Nanobody mutations against 3-methyl-2-oxobutanoate hydroxymethyltransferase

The starting design is a 114-residue nanobody that sits against a mostly helical, acid-rich patch of 3-methyl-2-oxobutanoate hydroxymethyltransferase from Rhodopirellula baltica. All structures and binding effects here are computed, and however reasonable they look, none has been measured.

Target: MTESEKRKSRITTRTLQRMRDRGERITMLTAYDFPTAKILDEAGVDVLLVGDTVGMVVQGHSTTLPVTMDQMIYHAEMVGRAADHAMVVVDLPFPDGQLDLLHSVRCGARVLKETQCHAVKLEGGAEQAERIEAMVGAGIPVMAHIGLRPQNIHVEGGYRLQRDIERLVADAKAAEAAGAFTVLIECVPSEAAAAITDAVKVPTIGIGAGRDVSGQVLVTHDILGLTSGYTPKFTRLFADVGNTIREAAKSYCDEVKAASFPSDAESFE

Starting nanobody: QVQLVESGGGLVQVGGSLRLSCVVSGSDFSKYFIGWYRQAPGKRREMVADIYTASFKDYAGSVKGRFTISRDNAKKTSYLQMNNVKPEDTGVYYCRLRRMIEYWGQGTQVTVSS

Backbone model:
């Protein structure tokens, strides 16, 4: 395969639309640094998300609310540099998606100017339609995040399943009409997610939304066993990398203490 | 094999009523969304009505208040009740069954005459 053929497989907003149109499922995973993003890109993940969940799974916070725009740019630069094929989407952290419209446009512009990433993700549906429209009109592709909205944890009093099908469909339609290229659906019943997907033309990407959507997103740390605490119902381990790290570190420590590492092969004369 | 068969079309006078039926076979009908679409000569196929749940139905603005979509899961049938029909309601009416994939019927002609 030529270098040109490899580069021609770059995932764009148009690629995602074509995948939905032909019934091909979209794969999406979070990434926060260069080496992990490069591995996921080489594995064929279609979309990488630099998510504000970095605050929880990397920084150790109990919510995403402490994450700053500067921290998002820091991680996005690394991930954008690593991705040769995948589309890279960057979260606007709280409250950069809730302040005045110009502020949000400026934050989205920073993503496109200061990193090699391609789009932003914004929490909200109908109530954020004007903001989505302003960002898209400025040339910033937007993924709209409906359903459960982690940035609303204190307003909602926790992380709650969203069941109002008519409201959810209206949110998705409003986001699409405002110019969002994709709707992300978090923590809704499968019937609701199927109705949302039917009601819009843009791809839908679910997390905790069942299989009747255009694609799936998960947090990479959750599927690799790199988190402690409760695992949401909608995810599972694909590998126990946490235990692999623990066992490798124990072996290294044992060999150093026994003076069996480094060997002569790992030594200079 | 999933099959959709529409019936009930025909000639109807302006202001009259007509009921279309769509009988579905070869699927678990209750798991799918069902809707009605229409195509007038020289125009694109357009949505007329969709039913998502018992309490959530969606209608095109041009038919709202005049048309009613319903379904009977036991009979695997959807109905479109067309009341107070207008000349612009003339066209071929299709039922559409979908969940990630879609199936269409062959269509039934409705002609509204003065």
């Amino acid at each position: 395969m030529t270098e040109s053929e490899k580069r021609k497989s770059r995932i764009t907003t148009r690629t995602l639309q074509r995948m939905r149109d032909r019934g091909e499922r979209i794969t999406m995973l979070t990434a926060y640094d260069f080496p992990t993003a490069k591995i996921l890109d080489e594995a064929g993940v279609d979309v990488l998300l630099v998510g504000d969940t970095v605050g929880m799974v990397v920084q150790g916070h109990s919510t995403t609310l402490p994450v700053t725009m500067d921290q998002m740019i820091y991680h996005a630069e690394m991930v954008g540099r690593a991705a040769d094929h995948a589309m890279v989407v960057v979260d606007l952290p709280f409250p950069d998606g809730q302040l005045d419209l110009l502020h949000s446009v400026r934050c989205g512009a920073r993503v496109l100017k200061e990193t090699q990433c391609h789009a932003v993700k914004l929490e909200g549906g109908a109530e954020q339609a004007e903001r989505i429209e302003a960002m898209v009109g400025a040339g910033i592709p937007v993924m709209a995040h409906i359903g459960l909205r982690p940035q609303n944890i204190h307003v909602e009093g926790g992380y709650r399943l969203q069941r109002d099908i008519e409201r959810l469909v209206a949110d998705a339609k409003a986001a699409e009409a405002a110019g969002a290229f994709t709707v992300l659906i978090e923590c809704v019943p499968s019937e609701a997610a199927a109705a949302i997907t039917d009601a819009v033309k843009v791809p839908t990407i679910g997390i905790g939304a069942g299989r009747d959507v255009s694609g799936q997103v998960l947090v990479t740390h959750d599927i690799l066993g790199l988190t402690s605490g409760y695992t949401p119902k909608f995810t599972r381990l694909f590998a126990d990398v946490g235990n692999t790290i623990r066992e490798a570190a124990k072996s290294y420590c044992d060999e150093v203490k026994a003076a069996s590492f480094p060997s002569d092969a790992e030594s200079f004369e | 094999q999933v099959q959709l068969v529409e019936s009930g079309g025909g000639l109807v006078q302006v202001g009259g009523s007509l009921r279309l039926s769509c009988v579905v076979s070869g699927s678990d009908f209750s798991k799918y969304f069902i809707g009605w679409y229409r195509q007038a000569p020289g125009k694109r196929r357009e949505m007329v009505a969709d039913i998502y749940t018992a309490s959530f139905k969606d209608y095109a603005g041009s038919v709202k208040g005049r048309f009613t979509i319903s379904r009977d899961n036991a009979k695997k049938t959807s109905y479109l009740q067309m009341n107070n029909v207008k000349p612009e309601d003339t066209g071929v009416y299709y039922c559409r069954l979908r969940r990630m994939i879609e199936y269409w019927g062959q269509g039934t002609q409705v002609t509204v005459s003065s």

Numbering is sequential along each chain, with no antibody scheme. The nanobody's Phe33 (CDR1) and Tyr52 (CDR2) lie on the target helix running from Glu191 to Asp198, and its Arg96, Arg98 and Arg99 (CDR3) pair with nearby acids. On one side, its Phe56 and Asp58 meet the target's Ile165–Lys173 helix. On the other, its Met100 rests on the target loop at Asp212 and Val213.

Mutations are all in the nanobody. Each candidate is built on and compared with the working design, the best one so far.

1. With p.Phe33Leu and p.Arg99Phe, predicted affinity falls sharply, and no reliable binding pose emerges. Phe33 covers the target's Glu191, Ala194, Ala195 and Asp198, while Arg99 forms salt bridges to Glu191 and Asp212. Leucine offers less flat surface and phenylalanine has no charge, so either mutation could be responsible.

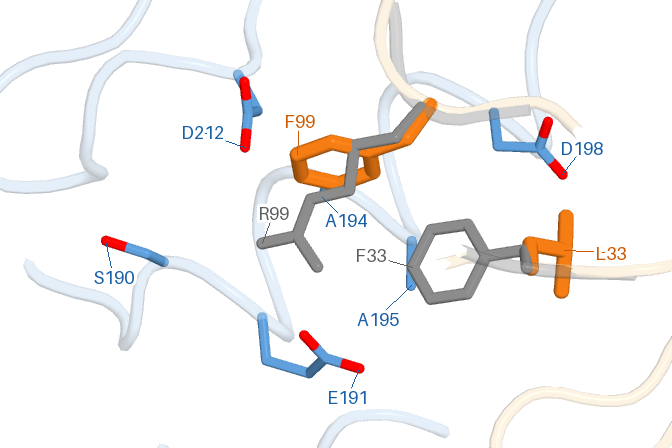
p.Phe33Leu and p.Arg99Phe overlaid on the earlier pose near Glu191, Ala194, Asp198 and Asp212, with old side chains gray, new ones orange and target residues blue. In every panel, a dashed line is a polar contact in that particular model; the text counts only contacts that most of the models share.

2. Combining p.Arg98Lys and p.Arg99Ser is predicted to impair binding severely. Lysine keeps the charge that Arg98 presents to the target's Asp198, but serine cannot replace Arg99's bridges to Glu191 and Asp212. That makes position 99 the likelier culprit, though the pair is not separated and the new pose is uncertain.

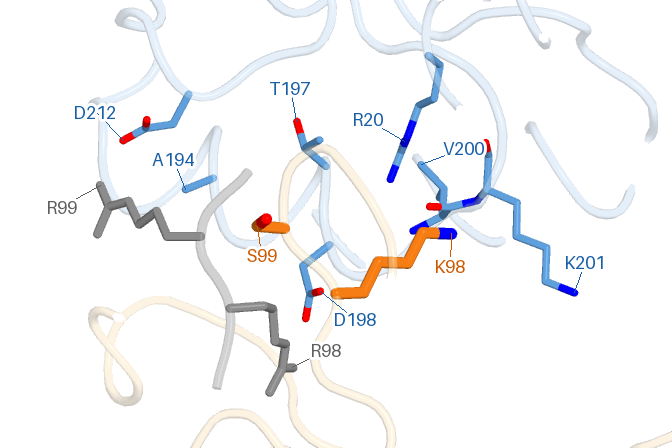
p.Arg98Lys and p.Arg99Ser, with target residues including Ala194, Asp198 and Asp212.

3. Predicted affinity falls steeply for p.Phe56Asn with p.Arg96Tyr, leaving no trustworthy pose. Phe56 lies against the target's Ile165, Glu166 and Val169, a largely greasy surface that small, polar asparagine should suit poorly. Tyrosine, meanwhile, cannot reproduce Arg96's salt bridge to Asp198.

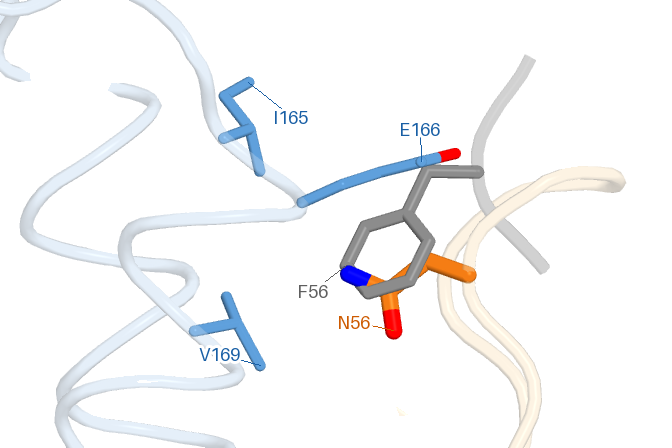
p.Phe56Asn beside the target's Ile165, Glu166 and Val169.

4. The pair p.Phe33Val and p.Phe56Met is predicted to impair binding greatly. Both positions stay hydrophobic, yet the complex no longer models convincingly. Broad rings may cover the target's Ala194/Ala195 and Ile165/Val169 patches better than short valine or flexible methionine, although one loss alone might account for the result.

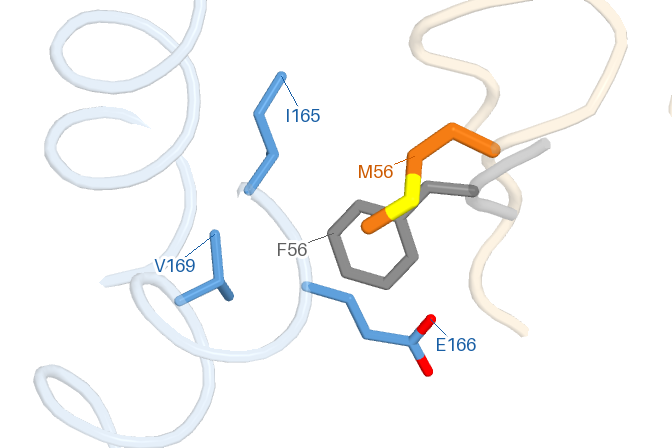
p.Phe56Met overlaid on the earlier pose, near Ile165, Glu166 and Val169.

5. On its own, p.Arg96Met makes predicted affinity fall a long way. Methionine retains much of arginine's length but cannot form the salt bridge to the target's Asp198, and no dependable pose remains. The charge appears to matter, perhaps also because it offsets the nanobody's own Asp50, which sits close to that same acid.

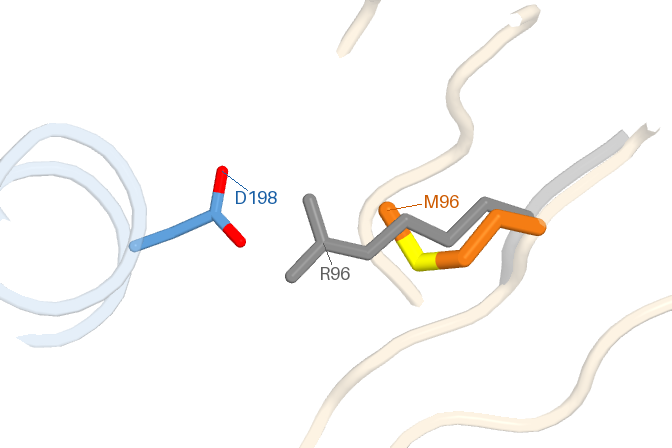
p.Arg96Met overlaid on the earlier pose, near Asp198.

6. Together, p.Phe56Leu and p.Asp58Gly are predicted to impair binding badly. Both act on the same target helix, one shrinking the side chain over Ile165 and Val169, the other removing the salt bridge to Lys173. With the pose unresolved, their shares cannot be told apart.

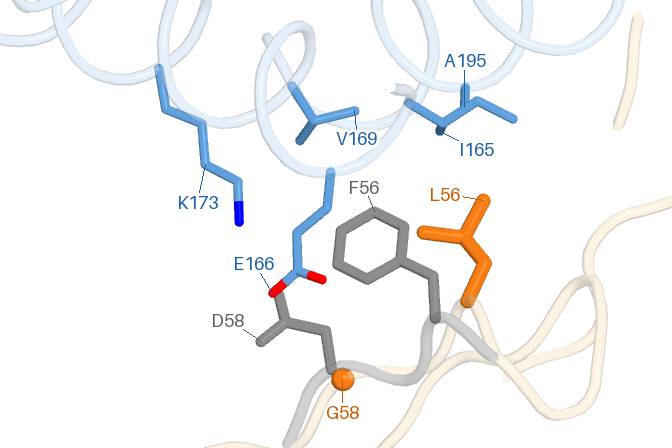
p.Phe56Leu and p.Asp58Gly overlaid on the earlier pose, near Ile165, Val169 and Lys173.

7. For p.Asp58Ser alone, predicted affinity falls sharply. Serine is polar but neutral, so it cannot make an ion pair with the target's Lys173, and the nanobody is no longer placed with confidence. This suggests that losing the acid could have been enough to sink candidate 6.

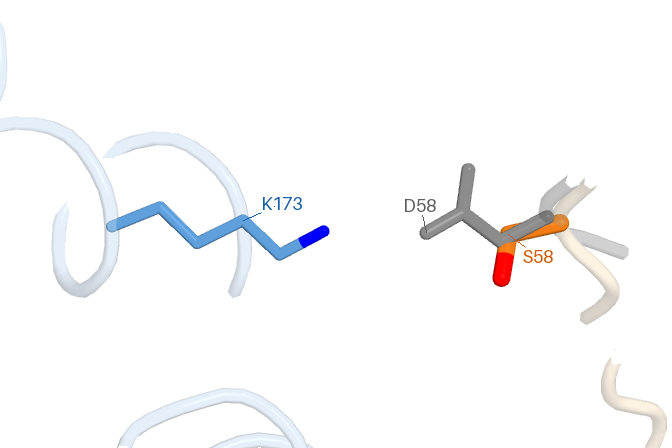
p.Asp58Ser overlaid on the earlier pose, near Lys173.

8. The mutation p.Tyr52Asp is predicted to impair binding heavily, with no credible pose. Tyr52 rests on the target's Ala195 and Asp198 and hydrogen-bonds to the latter. Aspartate gives up the ring and brings negative charge toward an acid, probably costing both packing and electrostatic fit.

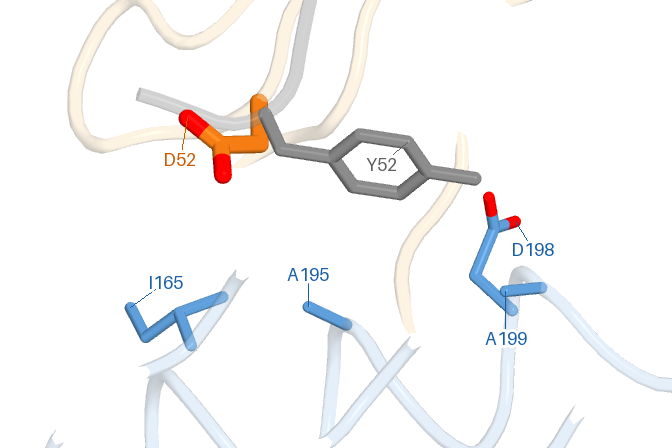
p.Tyr52Asp overlaid on the earlier pose, near Ala195, Asp198 and Ala199.

9. When p.Asp58Arg joins p.Arg99Leu, predicted affinity falls drastically and the pose becomes unreliable. Position 58 would now face the target's Lys173 with a like charge, while leucine offers Glu191 and Asp212 no countercharge. Either mismatch could suffice.

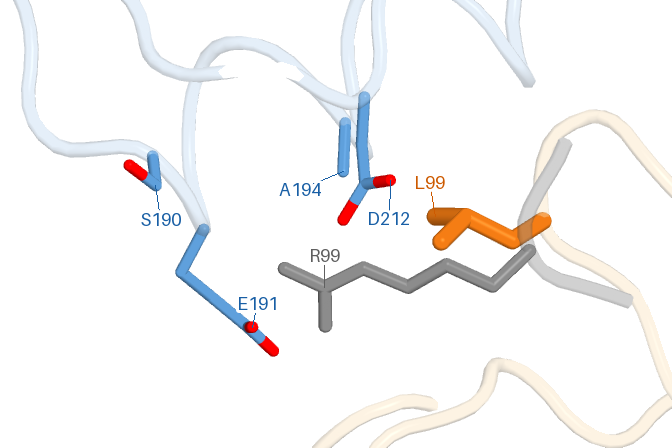
p.Arg99Leu overlaid on the earlier pose, near Glu191, Ala194 and Asp212.

10. Alone, p.Arg98His is predicted to impair binding, clearly though less severely than the preceding candidates. Arg98 both touches and ion-pairs with the target's Asp198. Histidine is shorter, stiffer and mostly neutral, but without a firm pose it is unclear whether the lost charge or the ring's fit is the problem.

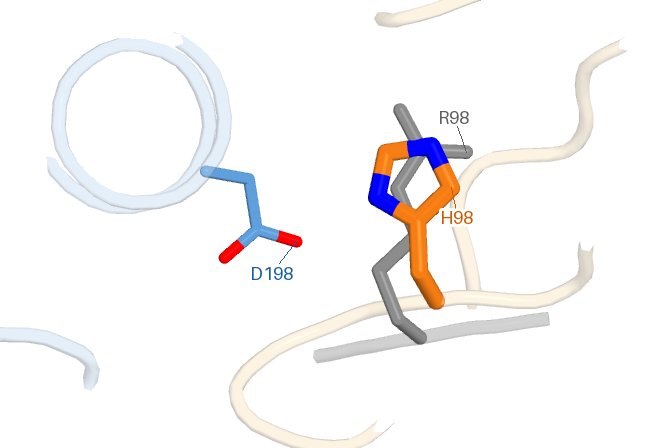
p.Arg98His beside the target's Asp198.

11. With p.Thr53Leu and p.Met100Asp, predicted affinity falls far, and no settled pose appears. Thr53 only grazes the target's Ile165, whereas Met100 leans on Asp212 and Val213. An acid beside Asp212 is the obvious suspect, but the bulkier leucine may contribute.

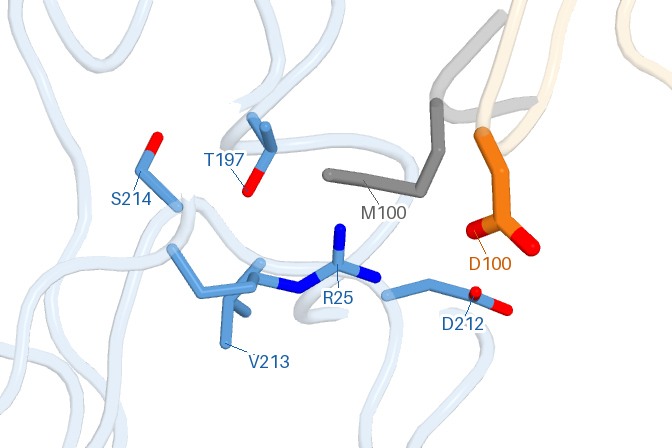
p.Met100Asp overlaid on the earlier pose, near Arg25, Asp212 and Val213.

12. The mutation p.Asp58Glu is predicted to improve binding. The salt bridge to the target's Lys173 is present before and after, so the gain involves no new partner. Glutamate's extra methylene may let the same charge reach the lysine more comfortably. This becomes the working design.

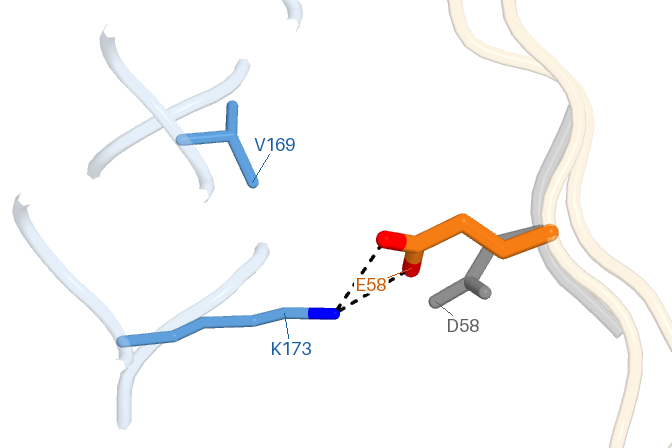
p.Asp58Glu beside the target's Val169 and Lys173.

13. With p.Lys31Arg, predicted affinity is essentially unchanged. Lys31 in CDR1 has no consistent target contact, and arginine gains a salt bridge to Asp212. That acid already pairs with the nanobody's Arg99, so another partner may add little. The working design keeps Lys31.

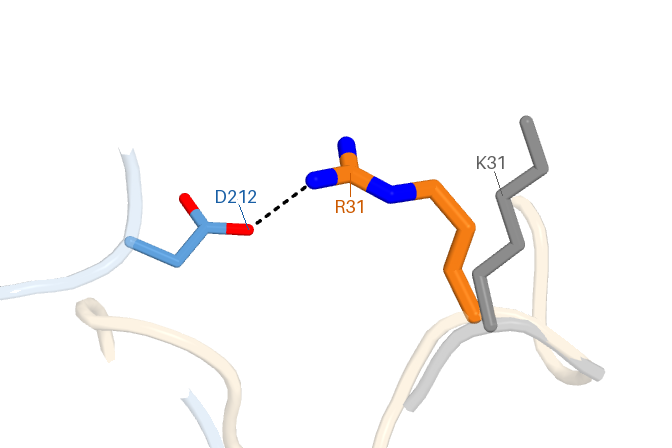
p.Lys31Arg beside the target's Asp212.

14. Pairing p.Arg98Val with p.Arg99Ser is predicted to impair binding strongly, and the pose is again indeterminate. The mutations remove salt bridges to the target's Asp198, Glu191 and Asp212. Every candidate replacing Arg99 has fared very poorly, though always with a second mutation alongside.

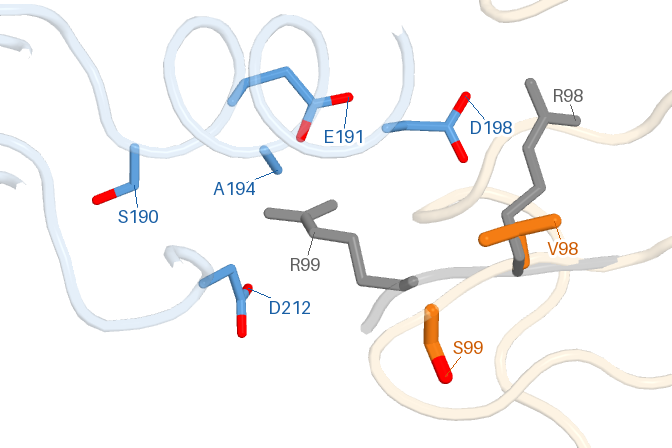
p.Arg98Val and p.Arg99Ser overlaid on the earlier pose, near Glu191, Asp198 and Asp212.

15. With p.Ser55Asp and p.Arg98Gly, predicted affinity rises greatly. Position 55 in CDR2 makes no lasting target contact as either residue, and Gly98 merely brushes Asp198, giving up arginine's salt bridge. Neighbouring contacts shift too. The nanobody's Arg96 regains the bridge to Asp198 that it had in the starting design, Tyr52 trades its packing and hydrogen bond there for contact with Ala199, and Arg99 leaves Ala194. Glycine may give CDR3 room or flexibility that histidine does not, but neither mutation is tested alone, so the credit stays with the pair. Both enter the working design.

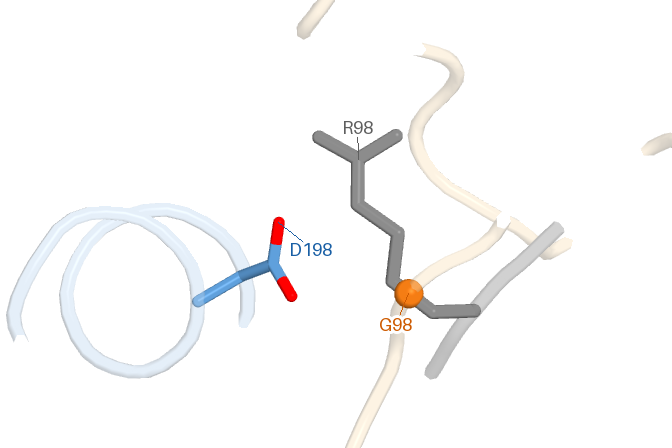
p.Arg98Gly beside the target's Asp198.

16. The mutation p.Ile34Ala is predicted to improve binding. Neither side chain at this CDR1 position keeps contact with the target, so the contacts do not explain the gain. An indirect effect on the seating of the nanobody's adjacent Phe33 is one possibility. Ala34 is carried forward.

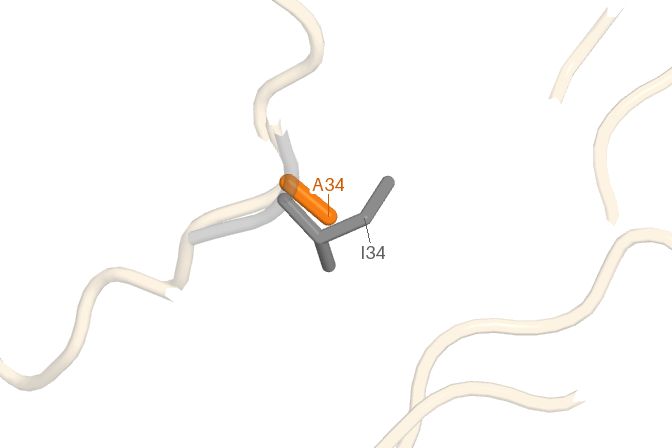
p.Ile34Ala, with no target residue close enough to be drawn.

17. With p.Arg96Gly, predicted affinity falls steeply and no secure pose survives. Position 98 is now glycine, so this removes the remaining salt bridge to the target's Asp198. As with methionine in candidate 5, losing the positive charge is the likely cause, and Arg96 stays.

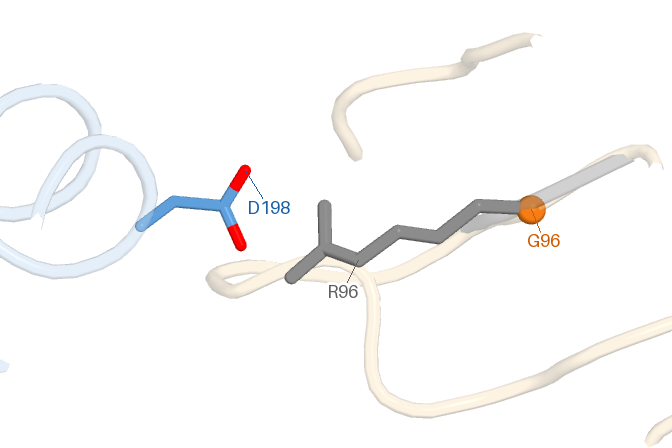
p.Arg96Gly overlaid on the earlier pose, near Asp198.

The best design overall is candidate 16, carrying p.Ile34Ala, p.Ser55Asp, p.Asp58Glu and p.Arg98Gly. Its interface is modelled with confidence, and its predicted binding is far better than that of the starting design.

Final nanobody: QVQLVESGGGLVQVGGSLRLSCVVSGSDFSKYFAGWYRQAPGKRREMVADIYTADFKEYAGSVKGRFTISRDNAKKTSYLQMNNVKPEDTGVYYCRLGRMIEYWGQGTQVTVSS

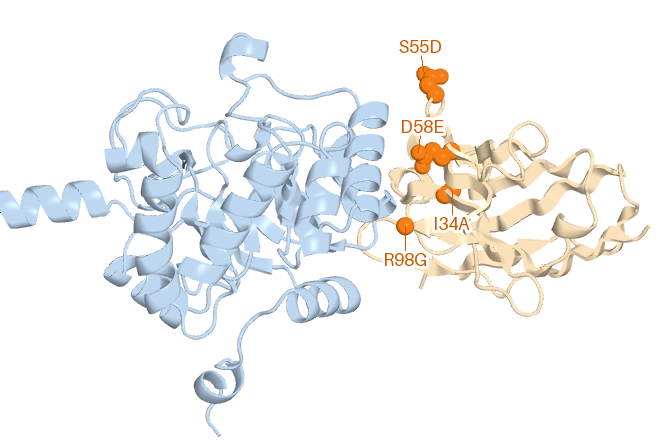
The whole final complex, with the target pale blue, the nanobody pale orange and side chains that differ from the start as orange spheres.

For this target, the predictions favor well-placed charges around a set of aromatic contacts. The clearest needs are a positive side chain at nanobody position 96, where arginine meets the target's Asp198, and an acid at 58 for the target's Lys173, with glutamate preferred over aspartate. Tyr52 belongs over the target's Ala195 and Ala199. On the weaker evidence of paired mutations, the predictions also favor keeping Arg99 for Glu191 and Asp212, Phe33 over Ala194 and Ala195, Phe56 over Ile165 and Val169, and Met100 against Asp212 and Val213. Gly98 together with Asp55 is favored, as is Ala34, though these touch the target little or not at all.

The changes to avoid are neutralizing 58 or 96, putting histidine at 98 or an acid at 52, and probably shrinking the phenylalanines, replacing Arg99 or putting an acid at 100. More salt bridges are not automatically better: adding one at 31 leaves predicted affinity level, and the largest predicted gain comes in a candidate that gives one up at 98.